User: How does a binder grip a surface where charged side chains sit among exposed leucines, valine and prolines? The target is an N-terminal phage integrase SAM-like domain-containing protein from Streptomyces, and the binder is a 91-residue minibinder.

Target: MRAGVDDGTYVNPKAGAIRVSELVTLWLDGQTFDNRRTYQRHEQRIRLHVVPTPLGKMRVKDVSASALRDWLRGQRELLEDSTLRLVFNNLQSAFDLAVDDELIRKNPCHLRAV

Starting binder: QFERQIDDIFDEIDNRPNASDAAFQRMINNFSGWLLMEIEDALEDFRREHGDSEAARREEERLRREGERYAREMRRRLEEKLEERRRRNAQ

Structure prediction before any mutation:
Amino acid sequence: MRAGVDDGTYVNPKAGAIRVSELVTLWLDGQTFDNRRTYQRHEQRIRLHVVPTPLGKMRVKDVSASALRDWLRGQRELLEDSTLRLVFNNLQSAFDLAVDDELIRKNPCHLRAV
Amino acid sequence: QFERQIDDIFDEIDNRPNASDAAFQRMINNFSGWLLMEIEDALEDFRREHGDSEAARREEERLRREGERYAREMRRRLEEKLEERRRRNAQ
Repeated sequence: MRAGVDDGTYVNPKAGAIRVSELVTLWLDGQTFDNRRTYQRHEQRIRLHVVPTPLGKMRVKDVSASALRDWLRGQRELLEDSTLRLVFNNLQSAFDLAVDDELIRKNPCHLRAV
Repeated sequence: QFERQIDDIFDEIDNRPNASDAAFQRMINNFSGWLLMEIEDALEDFRREHGDSEAARREEERLRREGERYAREMRRRLEEKLEERRRRNAQ
């Protein structure tokens, strides 16, 4: 008997509440980069500047324009503008994946006030 | 497992002279909160695998105490590193 086969009564606590940190990690694992150094740089920036932040802890469906603005404001104090733009583009691509996977209807990174 | 992230934060504190100490304190606060959340997720996995017998509940509580002690020590190390930076910058 395999663990977790009991349908209807077993709920993976993460299945209905995917967090931004989990989404962006899934997105990263699916990307193809030109070389290992480029991958490692993207991975490090996500691990340091998205995953452990209040934004990273939010459920994907709960992310708002104000949450993204708060994240941008906080990270701008640590990151140069060009680097921050690259991390934001990664977030935007990760949220596009969430729309494609029907986890949310709209990508919050496309909101006008972001 | 988390040691790589701690090493990377040490490097950021040493190698970003233009970032404020307050920004690094927020980075430490965020990391600490995330680490505690990861510990709780691991404890949920333990409960799922081992059920809720009396022995399992005692072992879960022991693991919780160990995880929380670990998180406090990691926070202490990071804050000491930031305090070293503050002293250097005050001169």

Reply: It has to cover nonpolar patches while leaving nearby charges either paired or in water. Every structure and outcome here is a prediction, with no measured affinity behind it. Each round edits the binder and is compared with the best design so far, the parent sequence.

User: What does Ala19Asp do? This loop alanine rests against target Leu78.

Reply: It ranks lower, with no reliable binding pose. A carboxylate probably pays to shed water beside leucine.

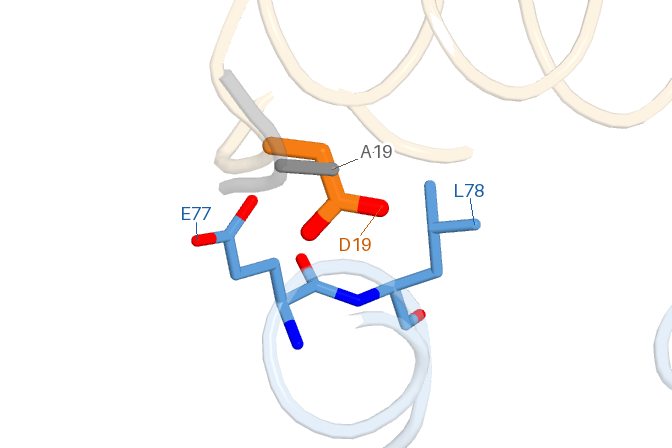
Ala19Asp on the parent's pose near target Glu77 and Leu78, with the old side chain gray, the new orange and the target blue. These views use one predicted model apiece and draw its polar contacts as dashes; the description keeps to bonds found in a majority of the models.

User: And Arg26Phe/Glu44Thr/Arg48Pro, in helix 2? Arg26 pairs with target Glu77, Glu44 has no lasting contact, and Arg48 meets target Tyr10.

Reply: The ranking drops, and placement becomes uncertain. Losing the salt bridge or disrupting the helix with proline could each be responsible.

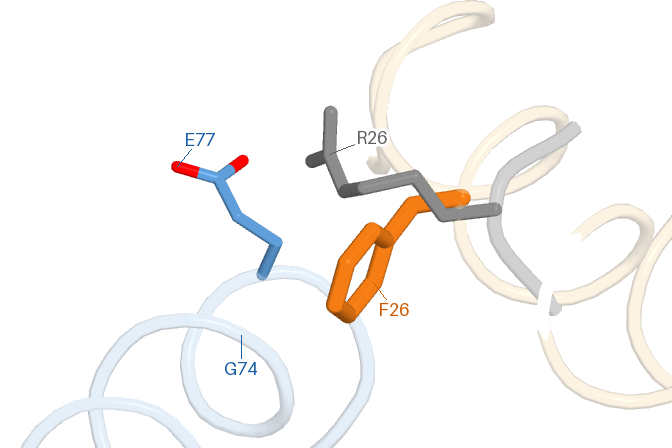
Arg26Phe near target Gly74 and Glu77.

User: Met37 in helix 2 lies against target Arg19 and Lys57. How does Met37Gln fare?

Reply: It ranks higher and becomes the parent sequence. Gln37 has no lasting contact, and binder Arg16 loses its hydrogen bond to target Leu78's backbone, so contacts don't explain the gain.

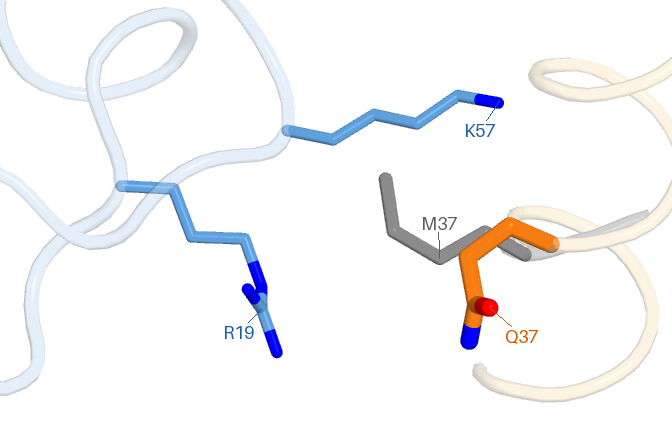
Met37Gln near target Arg19 and Lys57.

User: What about Trp34Tyr, where helix 2 covers target Val51 and Pro52?

Reply: This ranks lower. Tyrosine reaches the same residues, though its smaller ring may cover them less well in this parent.

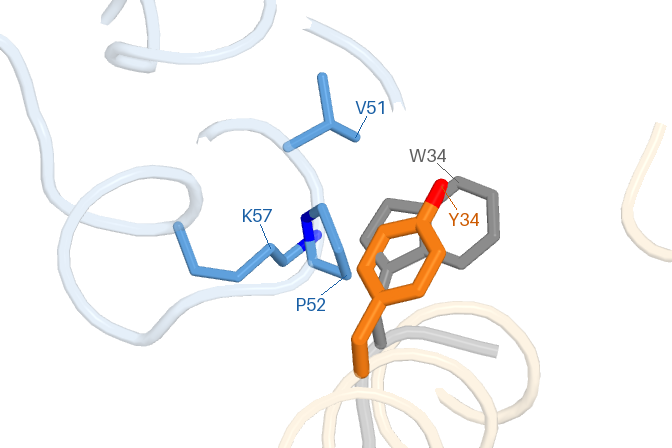
Trp34Tyr near target Val51, Pro52 and Lys57.

User: Phe10Leu/Asn30Leu? Phe10 in helix 1 has no stable target contact, while Asn30 in helix 2 touches target Thr53.

Reply: The pair ranks far lower and yields no dependable pose. Phe10 might support the binder's fold, but the edits can't be separated.

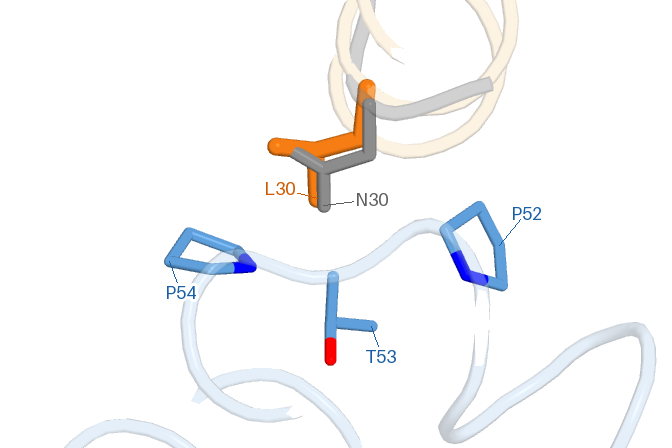
Asn30Leu near target Pro52, Thr53 and Pro54.

User: How about Ala19Val/Met27Gln/Gly33Asp? Ala19 meets target Leu78; in helix 2, Met27 touches target Leu48 and Leu78, and Gly33 grazes target Lys57.

Reply: Together they rank far higher and carry forward. Val19 and Gln27 both touch Leu78, while Asp33 only brushes Lys57. Binder Asn30 shifts from target Thr53 to Pro54, and binder Ala23 leaves Leu78. Valine may cover the leucine better, and replacing glycine may steady the helix, but no edit earns individual credit.

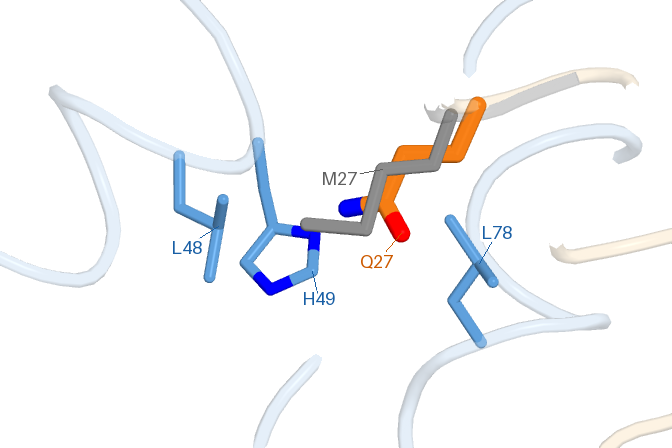
Met27Gln near target Leu48, His49 and Leu78.

User: Asp8, in helix 1, hydrogen-bonds to target Gln44, pairs with Arg47 and touches Leu48. Phe24, in helix 2, rests on target Leu78. What follows from Asp8Leu/Phe24Val?

Reply: A far lower ranking. Leu8 still touches Gln44 and Leu48 but forms neither polar bond, and Val24 hardly reaches Leu78. Either loss could matter.

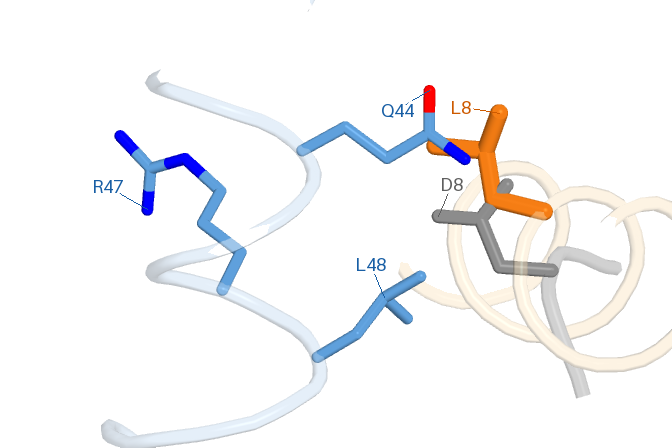
Asp8Leu near target Gln44, Arg47 and Leu48.

User: And Trp34Tyr in this parent, where the tryptophan touches target Val51, Pro52 and Lys57?

Reply: It ranks about level and isn't kept. Tyr34 gives up Lys57, while binder Phe31 gains target Pro52, perhaps compensating. The edit's cost seems to depend on its surroundings.

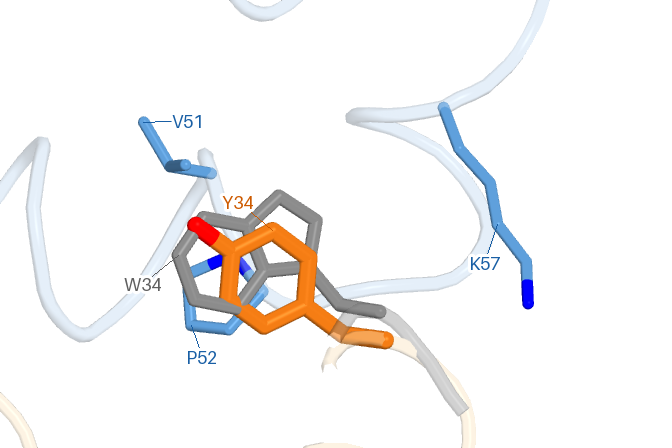
Trp34Tyr near target Val51, Pro52 and Lys57.

User: Ala56Val? That helix 3 position has no regular contact with the target.

Reply: The ranking hardly moves, so the parent sequence stays. Binder Gln37 now touches target Lys57, but Val56 remains off the interface, which probably explains its neutrality.

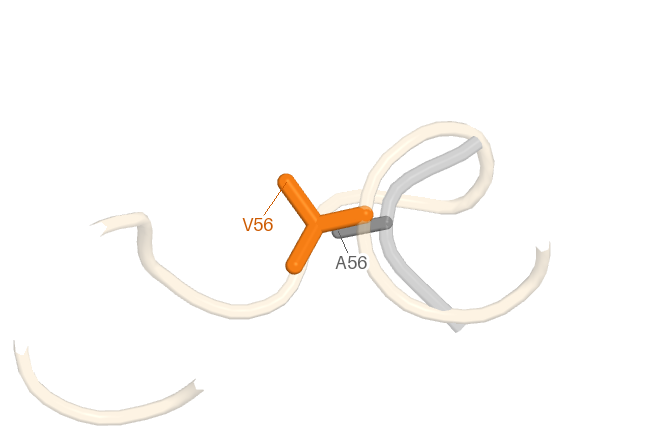
Ala56Val, with no target residue close enough to draw.

User: What of Asp8Tyr/Asp33Trp? Asp8 engages target Gln44, Arg47 and Leu48, and Asp33 skims target Lys57.

Reply: It ranks roughly alongside the parent and is set aside. Tyr8 touches Gln44 and Leu48 without the polar bonds. Trp33 lies against target Pro54 and Lys57, and binder Glu38 and Asp41 form salt bridges with that lysine. These gains may offset the losses.

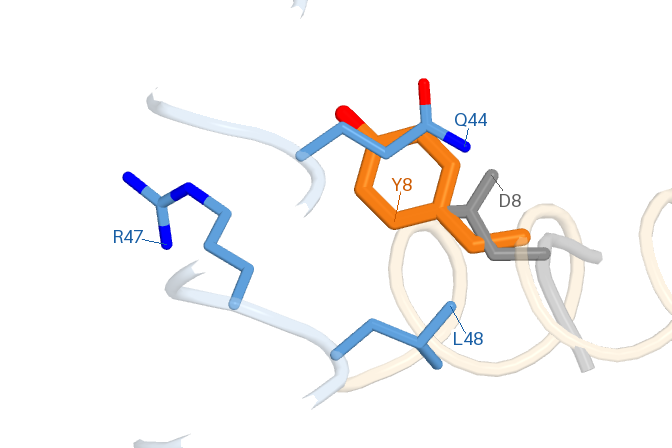
Asp8Tyr near target Gln44, Arg47 and Leu48.

User: Val19Asp/Ala23Trp? Val19 touches target Leu78, and Ala23 in helix 2 touches target Glu77.

Reply: This one ranks far lower, without a convincing pose. Aspartate at 19 again seems ill-suited to the leucine, although the bulky tryptophan could also crowd the site.

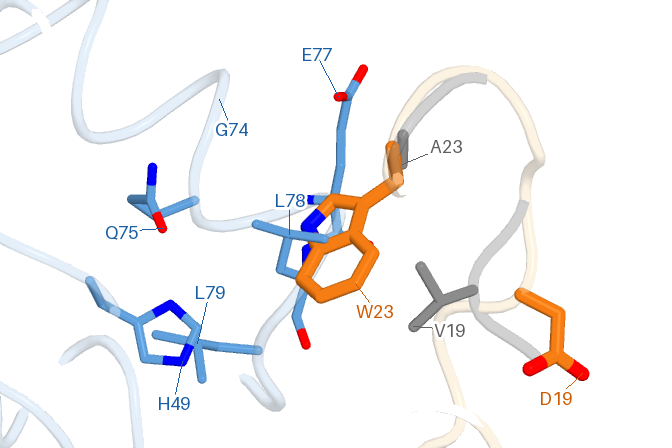
Val19Asp/Ala23Trp on the parent's pose near target His49, Gly74, Gln75, Glu77, Leu78 and Leu79.

User: How does Gln5Ile/Trp34Tyr do? Gln5 in helix 1 lies against target Arg47 and hydrogen-bonds to its backbone; Trp34 covers target Val51, Pro52 and Lys57.

Reply: It ranks higher, making it the new parent sequence. Ile5 spans Arg47 and Pro52, while Tyr34 keeps Val51 and Pro52. Since Trp34Tyr alone is neutral in the same parent, isoleucine likely supplies the gain, trading a hydrogen bond for nonpolar contact.

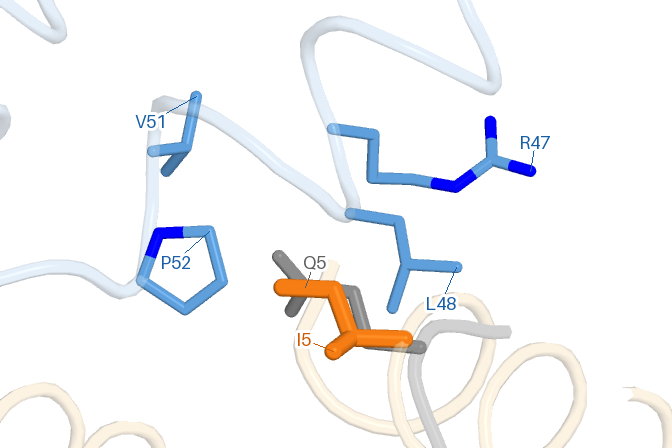
Gln5Ile near target Arg47, Leu48, Val51 and Pro52.

User: Asn30Met/Asp41Tyr, both in helix 2? Asn30 touches target Pro54, and Asp41 pairs with target Arg19.

Reply: Together they rank lower. Met30 adds contact with target Thr53, but Tyr41 offers Arg19 only a hydrogen bond. The missing charge pair may outweigh the added packing.

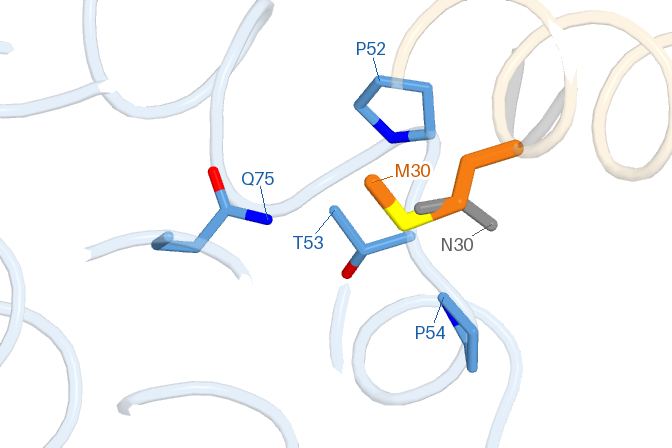
Asn30Met near target Pro52, Thr53, Pro54 and Gln75.

User: In this parent, loop residue Arg16 hydrogen-bonds to target Leu78's backbone. What happens with Arg16Tyr?

Reply: The design ranks lower. Tyr16 finds no lasting partner, and a new hydrogen bond from binder Glu12 to target His49 apparently can't compensate. Arginine's long, flexible donor probably suits that backbone better.

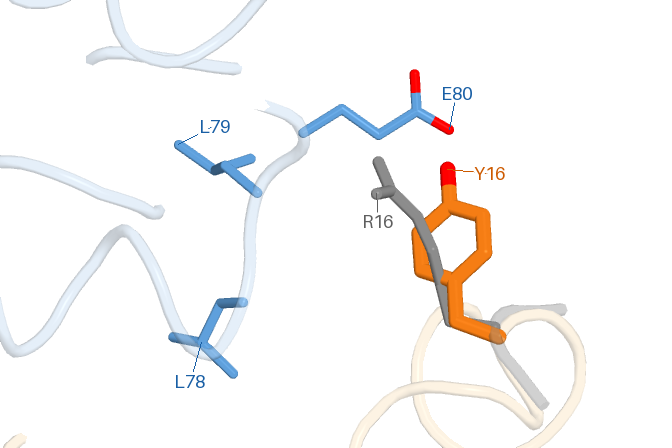
Arg16Tyr near target Leu78, Leu79 and Glu80.

User: Ile9Ser/Arg48Asp? Ile9 in helix 1 sits against target Leu48, and binder Arg48 lies near the similarly charged target Lys14.

Reply: The ranking falls far lower. The binder shifts, Ser9 touches Leu48 and hydrogen-bonds to target Gln44's backbone, and Asp48 finds no steady partner. Binder Arg4 also loses its salt bridge with target Glu43. Ile9 may have held helix 1 in register, though neither edit is isolated.

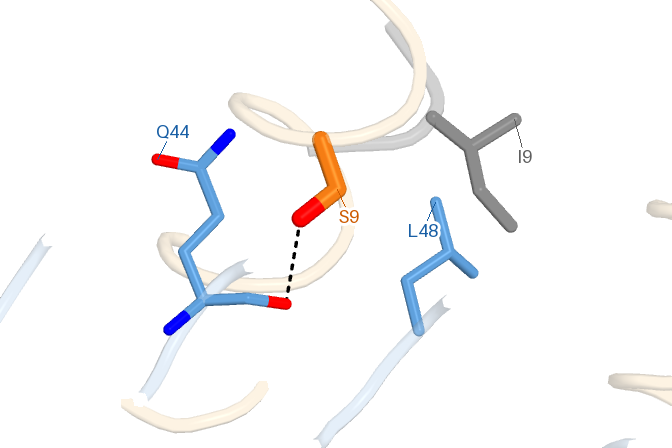
Ile9Ser near target Gln44 and Leu48, with the old binder laid onto the new pose.

User: And Ile5Trp/Phe31Met? Ile5 contacts target Arg47 and Pro52, and Phe31 in helix 2 just brushes Pro52.

Reply: That ranks lower. Trp5 additionally reaches target Val51 and Met31 still only grazes Pro52, but binder Glu12 comes off target Leu48. The large ring may displace helix 1, or methionine may support the fold less well.

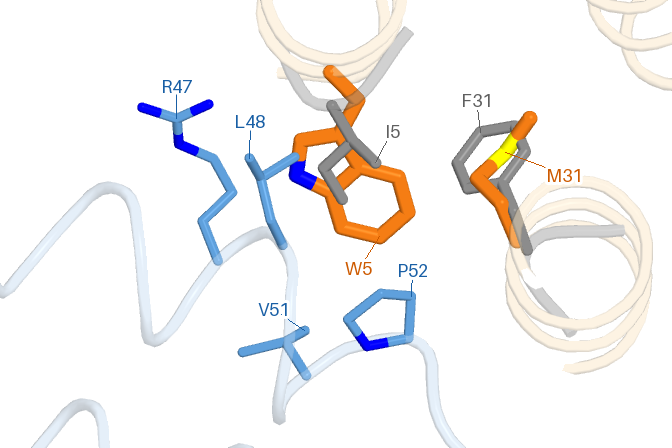
Ile5Trp/Phe31Met near target Arg47, Leu48, Val51 and Pro52.

User: What about Asp8Asn/Phe31Tyr? Asp8 pairs with target Arg47 and touches Gln44 and Leu48, while Phe31 skims target Pro52.

Reply: Against the parent, it ranks lower. Tyr31 settles onto Pro52, but Asn8 keeps only the packing, and binder Arg4 and Ile5 no longer lie against Arg47. Ile5 leaves Pro52 too. Neutralizing position 8 plausibly loosens helix 1, though tyrosine may contribute.

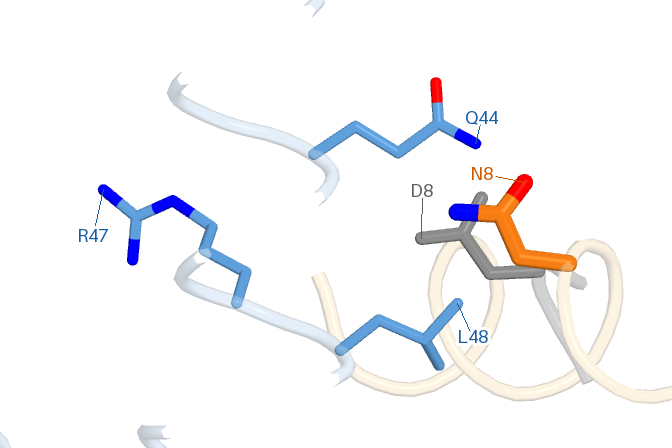
Asp8Asn near target Gln44, Arg47 and Leu48.

User: Which design is best overall?

Reply: The one carrying Gln5Ile/Ala19Val/Met27Gln/Gly33Asp/Trp34Tyr/Met37Gln. It ranks far higher than the start, with a confidently predicted interface.

Its sequence: QFERIIDDIFDEIDNRPNVSDAAFQRQINNFSDYLLQEIEDALEDFRREHGDSEAARREEERLRREGERYAREMRRRLEEKLEERRRRNAQ

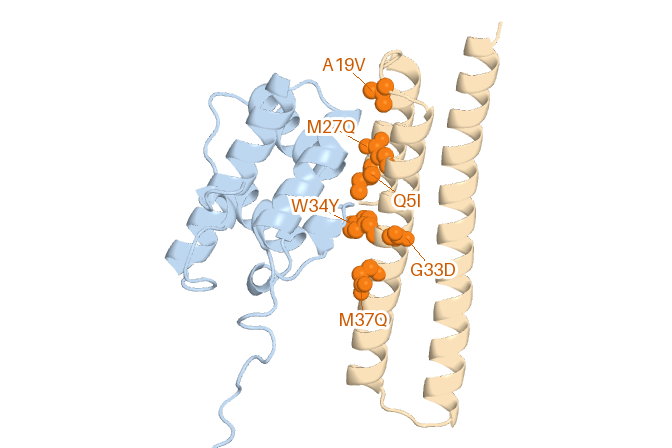
The final complex, with the target pale blue, the binder pale orange and side chains that differ from the start as orange spheres.

User: So what does this target want from a binder?

Reply: The predictions favor nonpolar contact bordered by matched charges. On helix 1, that means isoleucine at 5 against target Arg47 and Pro52, and at 9 against target Leu48. Target Leu78 is covered by binder Val19, Phe24 and Gln27, with binder Arg16 bonding to its backbone. Target Val51 and Pro52 take an aromatic ring at 34, with tyrosine matching tryptophan only in some surroundings. Glutamine is preferred to methionine at 37.

Around these, binder Arg4, Asp8, Arg26 and Asp41 pair with target Glu43, Arg47, Glu77 and Arg19, respectively. These pairs look worth keeping, though none is tested alone, and one variant without Asp8 holds level while gaining contacts elsewhere.

The predictions disfavor aspartate at 19 and tyrosine at 16. Less certainly, since the evidence comes from combined edits, they argue against shrinking Ile9 or Phe24, tryptophan at 5 or 23, and proline within helix 2.